# Designing a minibinder against an antibiotic biosynthesis monooxygenase

A tryptophan on a helix was the landmark of this site, which also included arginines and a loop with two consecutive prolines. The target was an antibiotic biosynthesis monooxygenase from the Bacteroidota/Chlorobiota group, and the binder was an 80-residue miniprotein. All structures and changes in binding came from computation, not experiment.

Target sequence: MPKPLIRIVTMTFRPECAAAFVQLFDSVSDRIRRSPGCRHLTLLRDVDHPARFTTYSVWDSQDHLDDYRATTLFETTWKETKSMFAEPPVATSYVVERSDGAITSNQPLAGT

Starting binder: MEVVYEKDDLRIVKDEEGYYIPYFYNGKEWLPISRDDNGEPRKFKSLLDLIEYVIKNEQELEIDKSLLEKFKKLREIVLR

Predicted starting complex, target first:
Amino acid sequence: MPKPLIRIVTMTFRPECAAAFVQLFDSVSDRIRRSPGCRHLTLLRDVDHPARFTTYSVWDSQDHLDDYRATTLFETTWKETKSMFAEPPVATSYVVERSDGAITSNQPLAGT
Amino acid sequence: MEVVYEKDDLRIVKDEEGYYIPYFYNGKEWLPISRDDNGEPRKFKSLLDLIEYVIKNEQELEIDKSLLEKFKKLREIVLR
């Protein structure tokens, strides 16, 4: 099997939209986690920028991420999400080069 | 600044120095598709450079499928 893909997306929202984004994320996050090949999805908030969030997700492969990004779930969620942006998003994908733990396993990063 | 292309949620402008800058409409305002390391809207010397950059980096820019297809169509027009 190919190495798992780690996808990091940072989004900066208008301050009045931060709570709405968290509500949107909560409304779709379980469905995203159930997407074929999705191993993990966590939402992080920047400690210094309360309307800046990062999603950390783990996928079985680039193909699985590509398939998710082609779904109606993604299309609908992203259309609503981008309407709340104050800045363009930034995304990066990685494979793990070195690790001593959970992010290279199939275990979720639960409780982190 | 001069708008040189606009369709739906995509706008490309040409600044007074002749550089091209892509924007998307978020439902309230036009935002640059990308910013450089200094936080300024990323700009390009030519329309083709702009198009190629966006297509090459679409996953890093979180370009949705609809917007990406607009750039792919623009590339076909520019290369013809």
């Amino acid at each position: 099997m190919p190495k798992p893909l780690i996808r990091i997306v940072t989004m900066t929202f208008r301050p009045e939209c931060a709570a709405a984004f968290v509500q949107l994320f909560d409304s779709v996050s379980d469905r995203i986690r159930r997407s074929p090949g999705c191993r993990h999805l966590t939402l992080l908030r920047d400690v210094d920028h309360p309307a800046r969030f990062t999603t950390y997700s783990v996928w079985d492969s680039q193909d699985h991420l590509d398939d998710y990004r082609a779904t109606t779930l993604f299309e609908t969620t992203w259309k609503e999400t981008k309407s709340m942006f104050a800045e363009p998003p930034v995304a990066t994908s990685y494979v793990v080069e070195r690790s001593d733990g959970a992010i290279t396993s199939n275990q979720p990063l639960a409780g982190t | 600044m001069e708008v040189v292309y606009e369709k739906d949620d995509l706008r490309i402008v040409k600044d007074e120095e002749g550089y091209y800058i892509p924007y998307f409409y978020n439902g309230k305002e036009w935002l640059p598709i990308s910013r450089d390391d200094n936080g300024e809207p990323r700009k390009f010397k030519s329309l083709l450079d702009l198009i190629e950059y966006v297509i090459k980096n679409e996953q890093e820019l979180e370009i949705d499928k609809s917007l990406l297809e607009k750039f792919k169509k623009l590339r076909e027009i520019v290369l013809r």

Each design was built on, and compared with, the current lead, meaning the best binder up to that point.

## The first helix and the contact loops

The first design made Q59→I in the binder's first helix, where the glutamine hydrogen-bonded to target Q62 and D66 and, through its backbone, to target R7. The substitution was expected to reduce affinity. Isoleucine kept only the backbone bond, suggesting that this polar patch needed a polar partner.

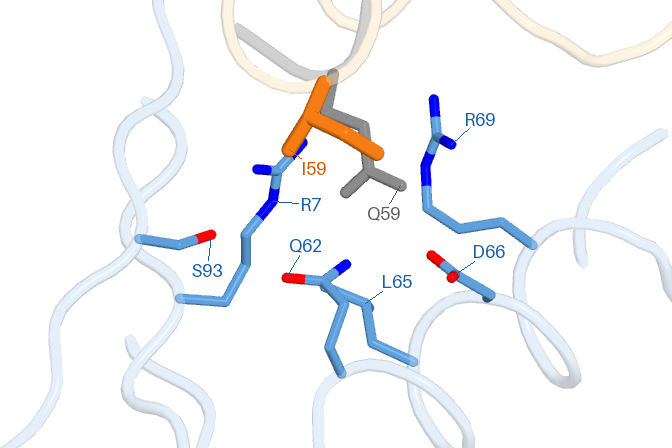
Q59→I near target R7, Q62, D66 and R69, with the old side chain gray, the new one orange and target residues blue. These views use one predicted model apiece and draw its polar contacts as dashes; the text goes by what most predictions agree on, which may be fewer bonds.

Next came two loop substitutions, N26→Y and S34→M. N26 had rested against target S83 and hydrogen-bonded to the F85 backbone, while S34 grazed target P88. By the model, this design was less likely to bind. The tyrosine reached target R14, K82, F85 and P89, but the methionine found no stable partner and several neighboring contacts disappeared, perhaps displaced by the added bulk.

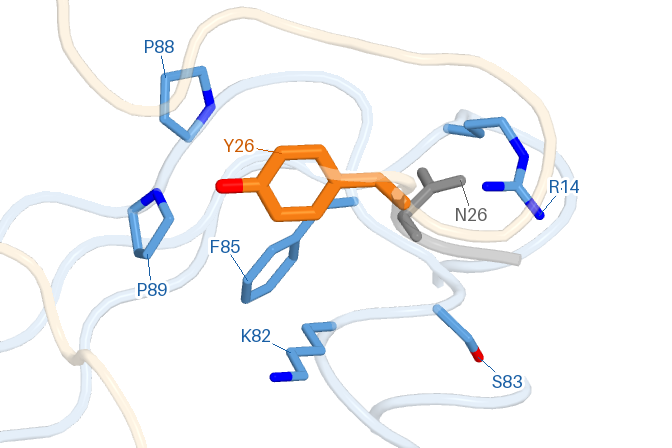
N26→Y beside target R14, K82, S83, F85 and P89.

R35→E and E62→Q altered two charged loop residues. R35 had paired with target E87 and touched P88; E62 had formed salt bridges with target R7 and R69 and lain against V9, W78, P89 and A91. Predicted affinity was about the same. Binder Q62 hydrogen-bonded to target R7 and kept most of the packing, while E35 faced the like charge of target E87. Opposing effects may have cancelled.

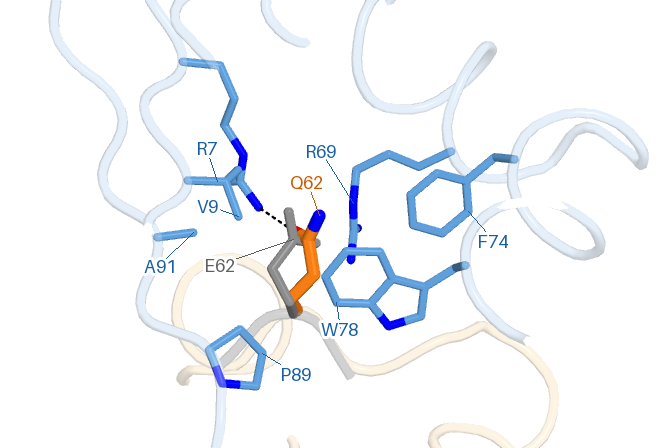
E62→Q among target R7, V9, R69, W78 and P89.

Another loop pair was K28→Q and S34→Y. K28 had touched target R14 and paired with E16, whereas S34 hardly reached the target. The model made binding far less likely. It could not place the binder reliably, so no contacts were available to explain the loss.

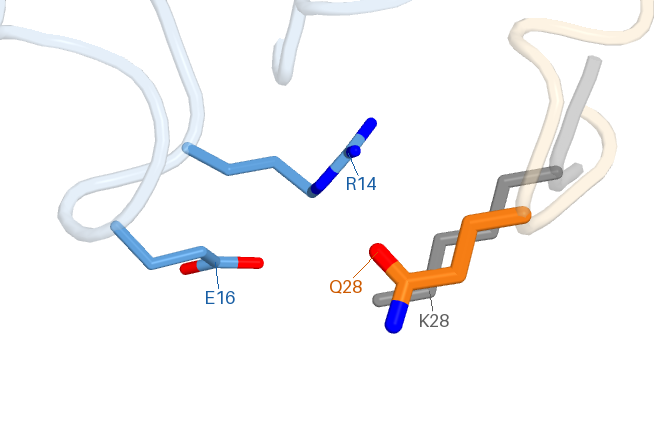
K28→Q with target R14 and E16.

P32→M replaced a fourth-strand proline lying against target P88, and E62→Y replaced the glutamate beside target W78. This design was also far less likely to bind, by the model, and had no dependable bound arrangement. Tyrosine may have been too large, although removing the proline could also have contributed.

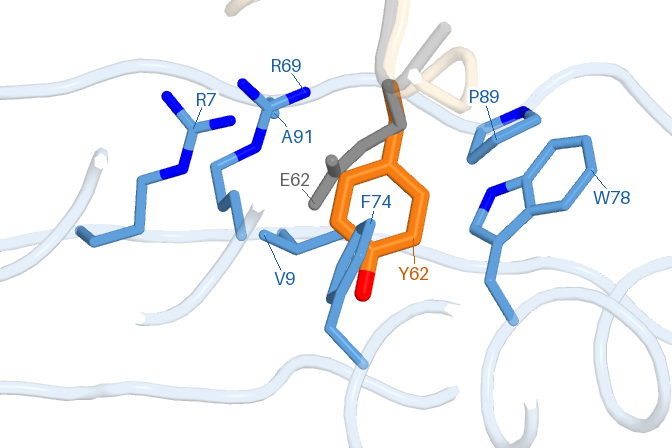
E62→Y with target R7, V9, R69 and W78.

R35→L and E62→G removed the side chains that formed salt bridges with target E87, R7 and R69. Affinity was expected to stay roughly level. Leucine still met target P88, and glycine kept a backbone hydrogen bond to target W78. Those salt bridges apparently offered little net benefit, as often happens when charges must shed water to pair.

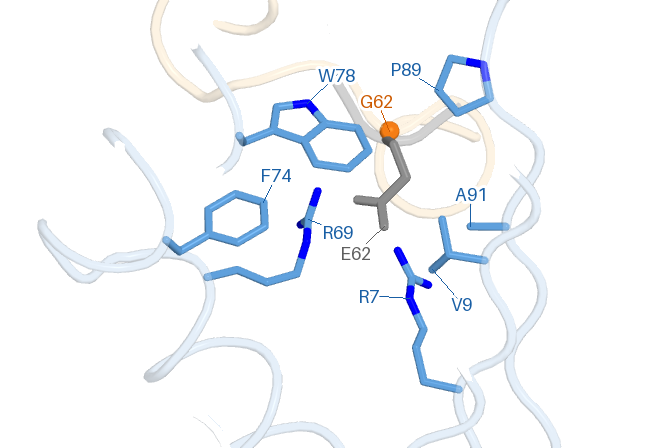
E62→G near target R7, R69, W78 and P89.

I33→A trimmed a loop residue that only brushed target P88, while E62→D shortened the acid bridging target R7 and R69. The pair was expected to reduce affinity greatly. No trustworthy complex emerged; possibly the isoleucine supported the binder's own fold, or aspartate held its charge in an awkward place.

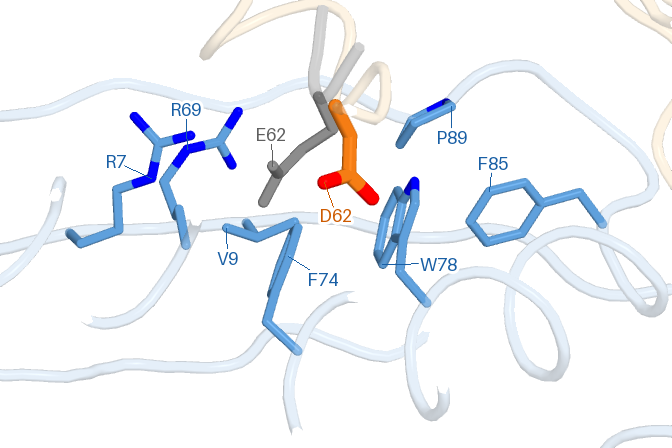
E62→D laid onto the current lead's pose, with target R7, V9, R69 and W78.

## Backbone contacts and the tryptophan patch

Still on the starting binder, N26→S was combined with E60→K. N26 had contacted target S83 and F85, and E60, in the first helix, had both touched target A91 and bonded to its backbone. This design was expected to enhance affinity and became the current lead. S26 made a backbone-to-backbone hydrogen bond with target S83, and K60 retained the one with target A91. A better-seated loop or the altered charge might have helped, but neither substitution was tested alone.

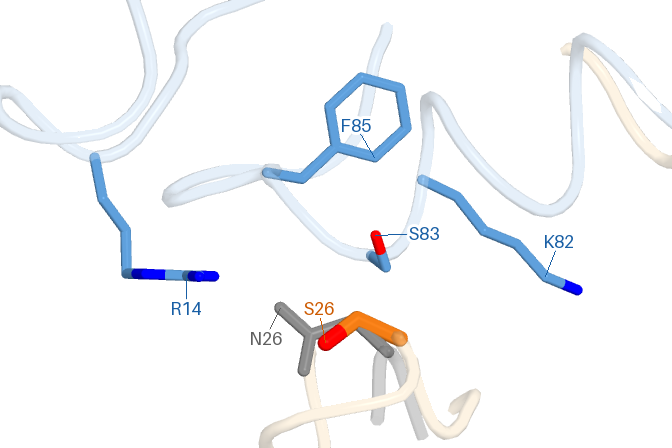
N26→S beside target R14, K82, S83 and F85.

E62→Q then returned by itself, replacing the glutamate that paired with target R7 and R69. The model rated binding more likely, and the substitution was kept. Glutamine hydrogen-bonded to target R7 and lay against V9, W78 and P89. A neutral amide probably cost less to bury on this partly hydrophobic patch. Earlier, R35→E or the different background may have masked that benefit.

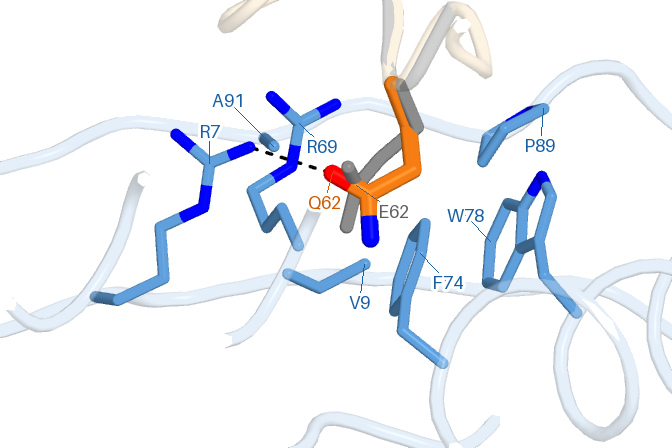
E62→Q with target R7, V9, R69, W78 and P89.

## The helices and the strand facing the proline loop

L50→T and F71→V changed the binder's first and second helices, at positions with no lasting target contact. Together they were expected to enhance affinity, and both were carried forward. The new residues did not engage the target either, so the contacts left this gain unexplained.

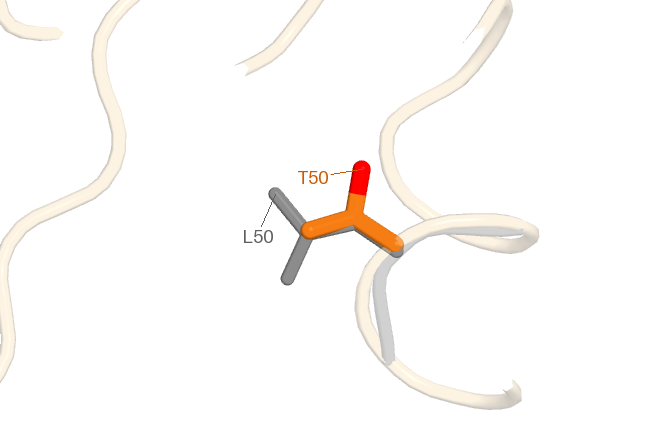
L50→T, with no target residue close enough to be drawn.

P32→M was next tried alone, at the strand position touching target P88. By the model, the design was less likely to bind. Methionine still reached that proline, but binder F24 lost its contact with it. The rigid ring of P32 may have helped position the surrounding strands.

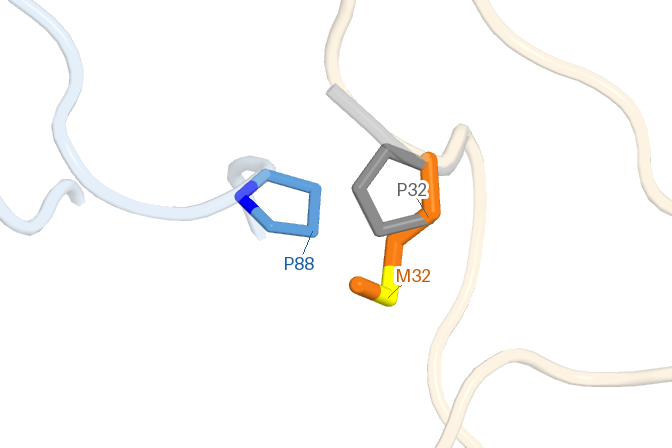
P32→M next to target P88.

Q59→K and K60→E changed adjacent first-helix residues. Q59 had been hydrogen-bonding to target R7 and D66, and K60 to the target A91 backbone. The combination was expected to reduce affinity. That was despite a salt bridge from K59 to target D66 and renewed packing of E60 against target A91. Nearby target arginines may have repelled the lysine, or restoring E60 may have undone an earlier gain.

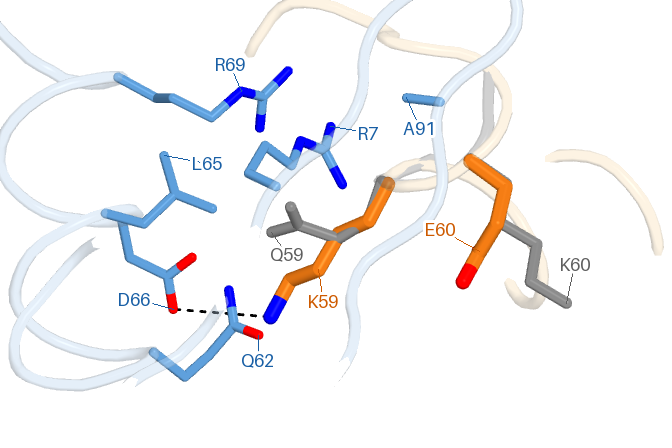
Q59→K and K60→E near target R7, D66, R69 and A91.

In the binder's loops, K28→E reversed a charge beside target R14, and Q62→A removed the amide bonded to target R7. Predicted affinity was essentially unchanged, so the current lead stayed. E28 touched target S83, and alanine still met target W78 and P89, again suggesting that position 62 tolerated a small residue.

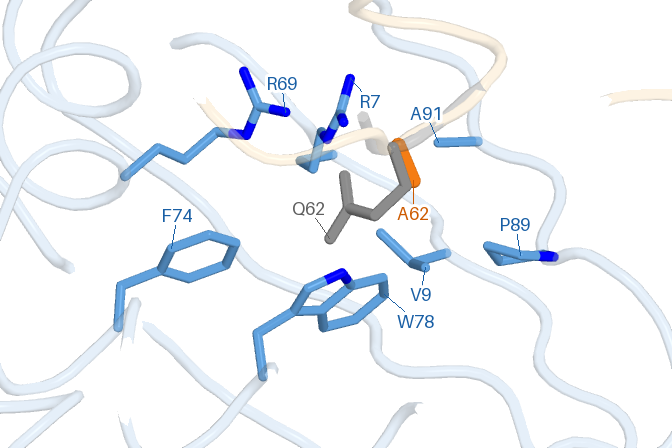
Binder Q62→A with target R7, V9, W78 and P89.

L31→M and I33→M flanked the binder's P32. L31 had nestled against target F85 and A86, while I33 skimmed target P88. This design was far less likely to bind, by the model. M31 touched target A86 and E87 but not F85, M33 remained peripheral, and binder P32 and R35 both lost target P88. Flexible methionines may have held this segment less well than branched side chains did.

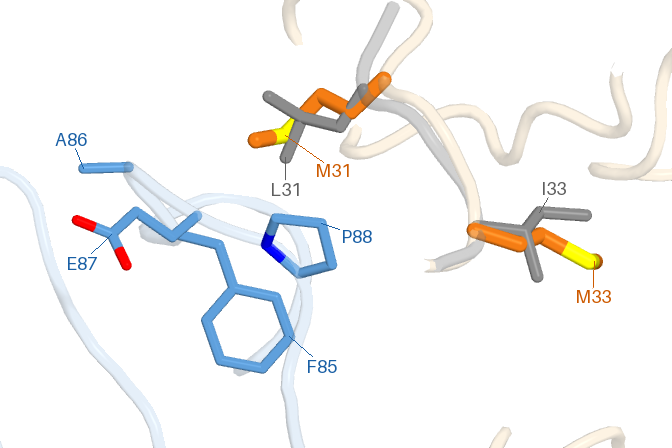
L31→M and I33→M along target F85, A86, E87 and P88.

## The charged edges of the site

R35→L was paired with K65→R in the second helix. By then R35 only leaned on target P88, without its salt bridge, and K65 had no regular partner. The substitutions were expected to enhance affinity, and both entered the current lead. L35 lay against target E87 and P88, and R65 reached target A70, although binder P32 lost its contact. Either addition could have accounted for the gain.

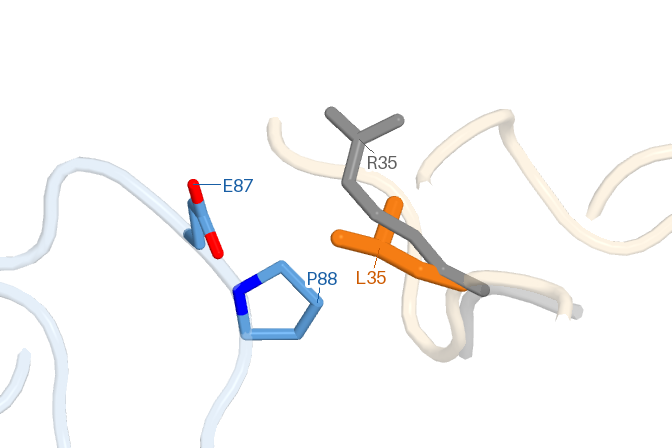
R35→L beside target E87 and P88.

S34→W enlarged the loop serine at the fringe of target P88, and E58→D shortened a first-helix glutamate paired with target R69. A large reduction in affinity was predicted. Tryptophan found no stable contact, and aspartate scarcely reached the arginine. The lost salt bridge was a plausible cause, though all three designs with a bulky residue at 34 had fared worse.

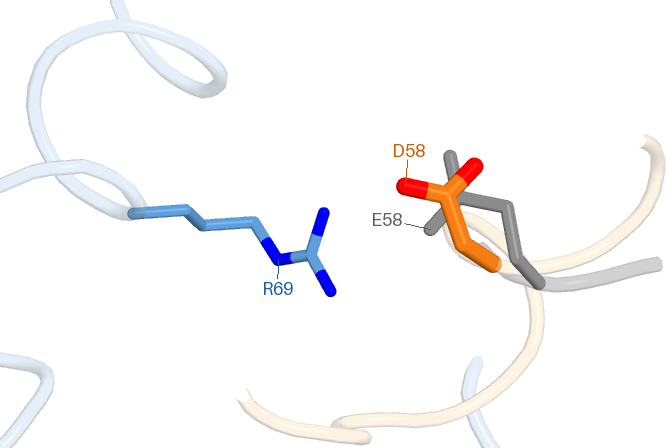
E58→D with target R69.

Q59→D put an acid in place of the glutamine bonded to target R7 and D66. Binding was about as likely as before, by the model, and the substitution was not kept. Aspartate formed salt bridges with target R7 and R69, while binder D9 lost its own with target K82, possibly offsetting the benefit.

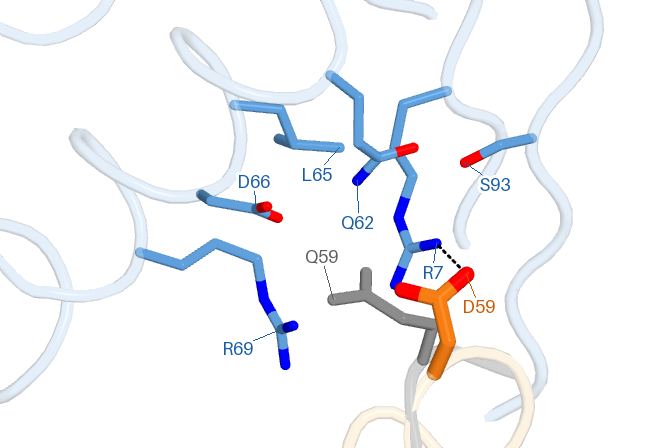
Q59→D among target R7, Q62, D66 and R69.

## The whole interface

The best design carried N26→S, R35→L, L50→T, E60→K, E62→Q, K65→R and F71→V. By the model, it was far more likely to bind than the starting binder.

Final binder: MEVVYEKDDLRIVKDEEGYYIPYFYSGKEWLPISLDDNGEPRKFKSLLDTIEYVIKNEQKLQIDRSLLEKVKKLREIVLR

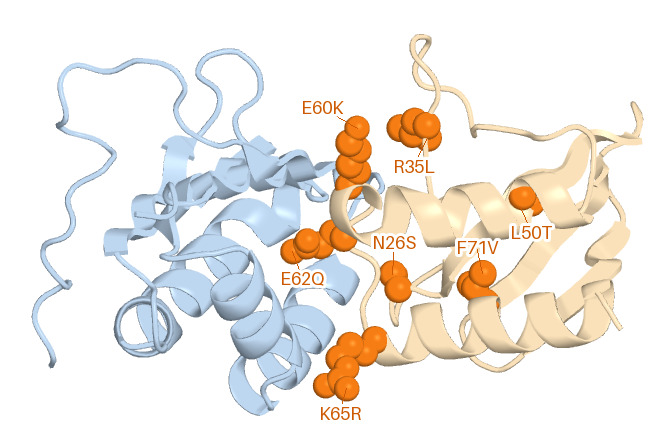
The final complex, with the target pale blue, the binder pale orange and side chains that differ from the start as orange spheres.

The predictions favored a neutral glutamine at binder position 62, covering target V9, W78 and P89 while bonding to R7. Along the target's F85–P88 loop, they favored leucines at binder positions 31 and 35, with proline at 32. On the polar side, they favored a glutamate at 58 long enough to reach target R69, and glutamine or aspartate at 59. Binder S26 and K60 supplied backbone hydrogen bonds, D9 and D64 paired with target K82, and R65 touched target A70.

The predictions argued directly against isoleucine at binder position 59 and methionine at 32. Evidence from paired substitutions also discouraged bulk at 26 and 34, tyrosine or aspartate at 62, lysine at 59, a shorter acid at 58, and replacing L31 or I33. Overall, modelled affinity favored moderately sized side chains that preserved neighboring contacts, and extra salt bridges were no guarantee of improvement.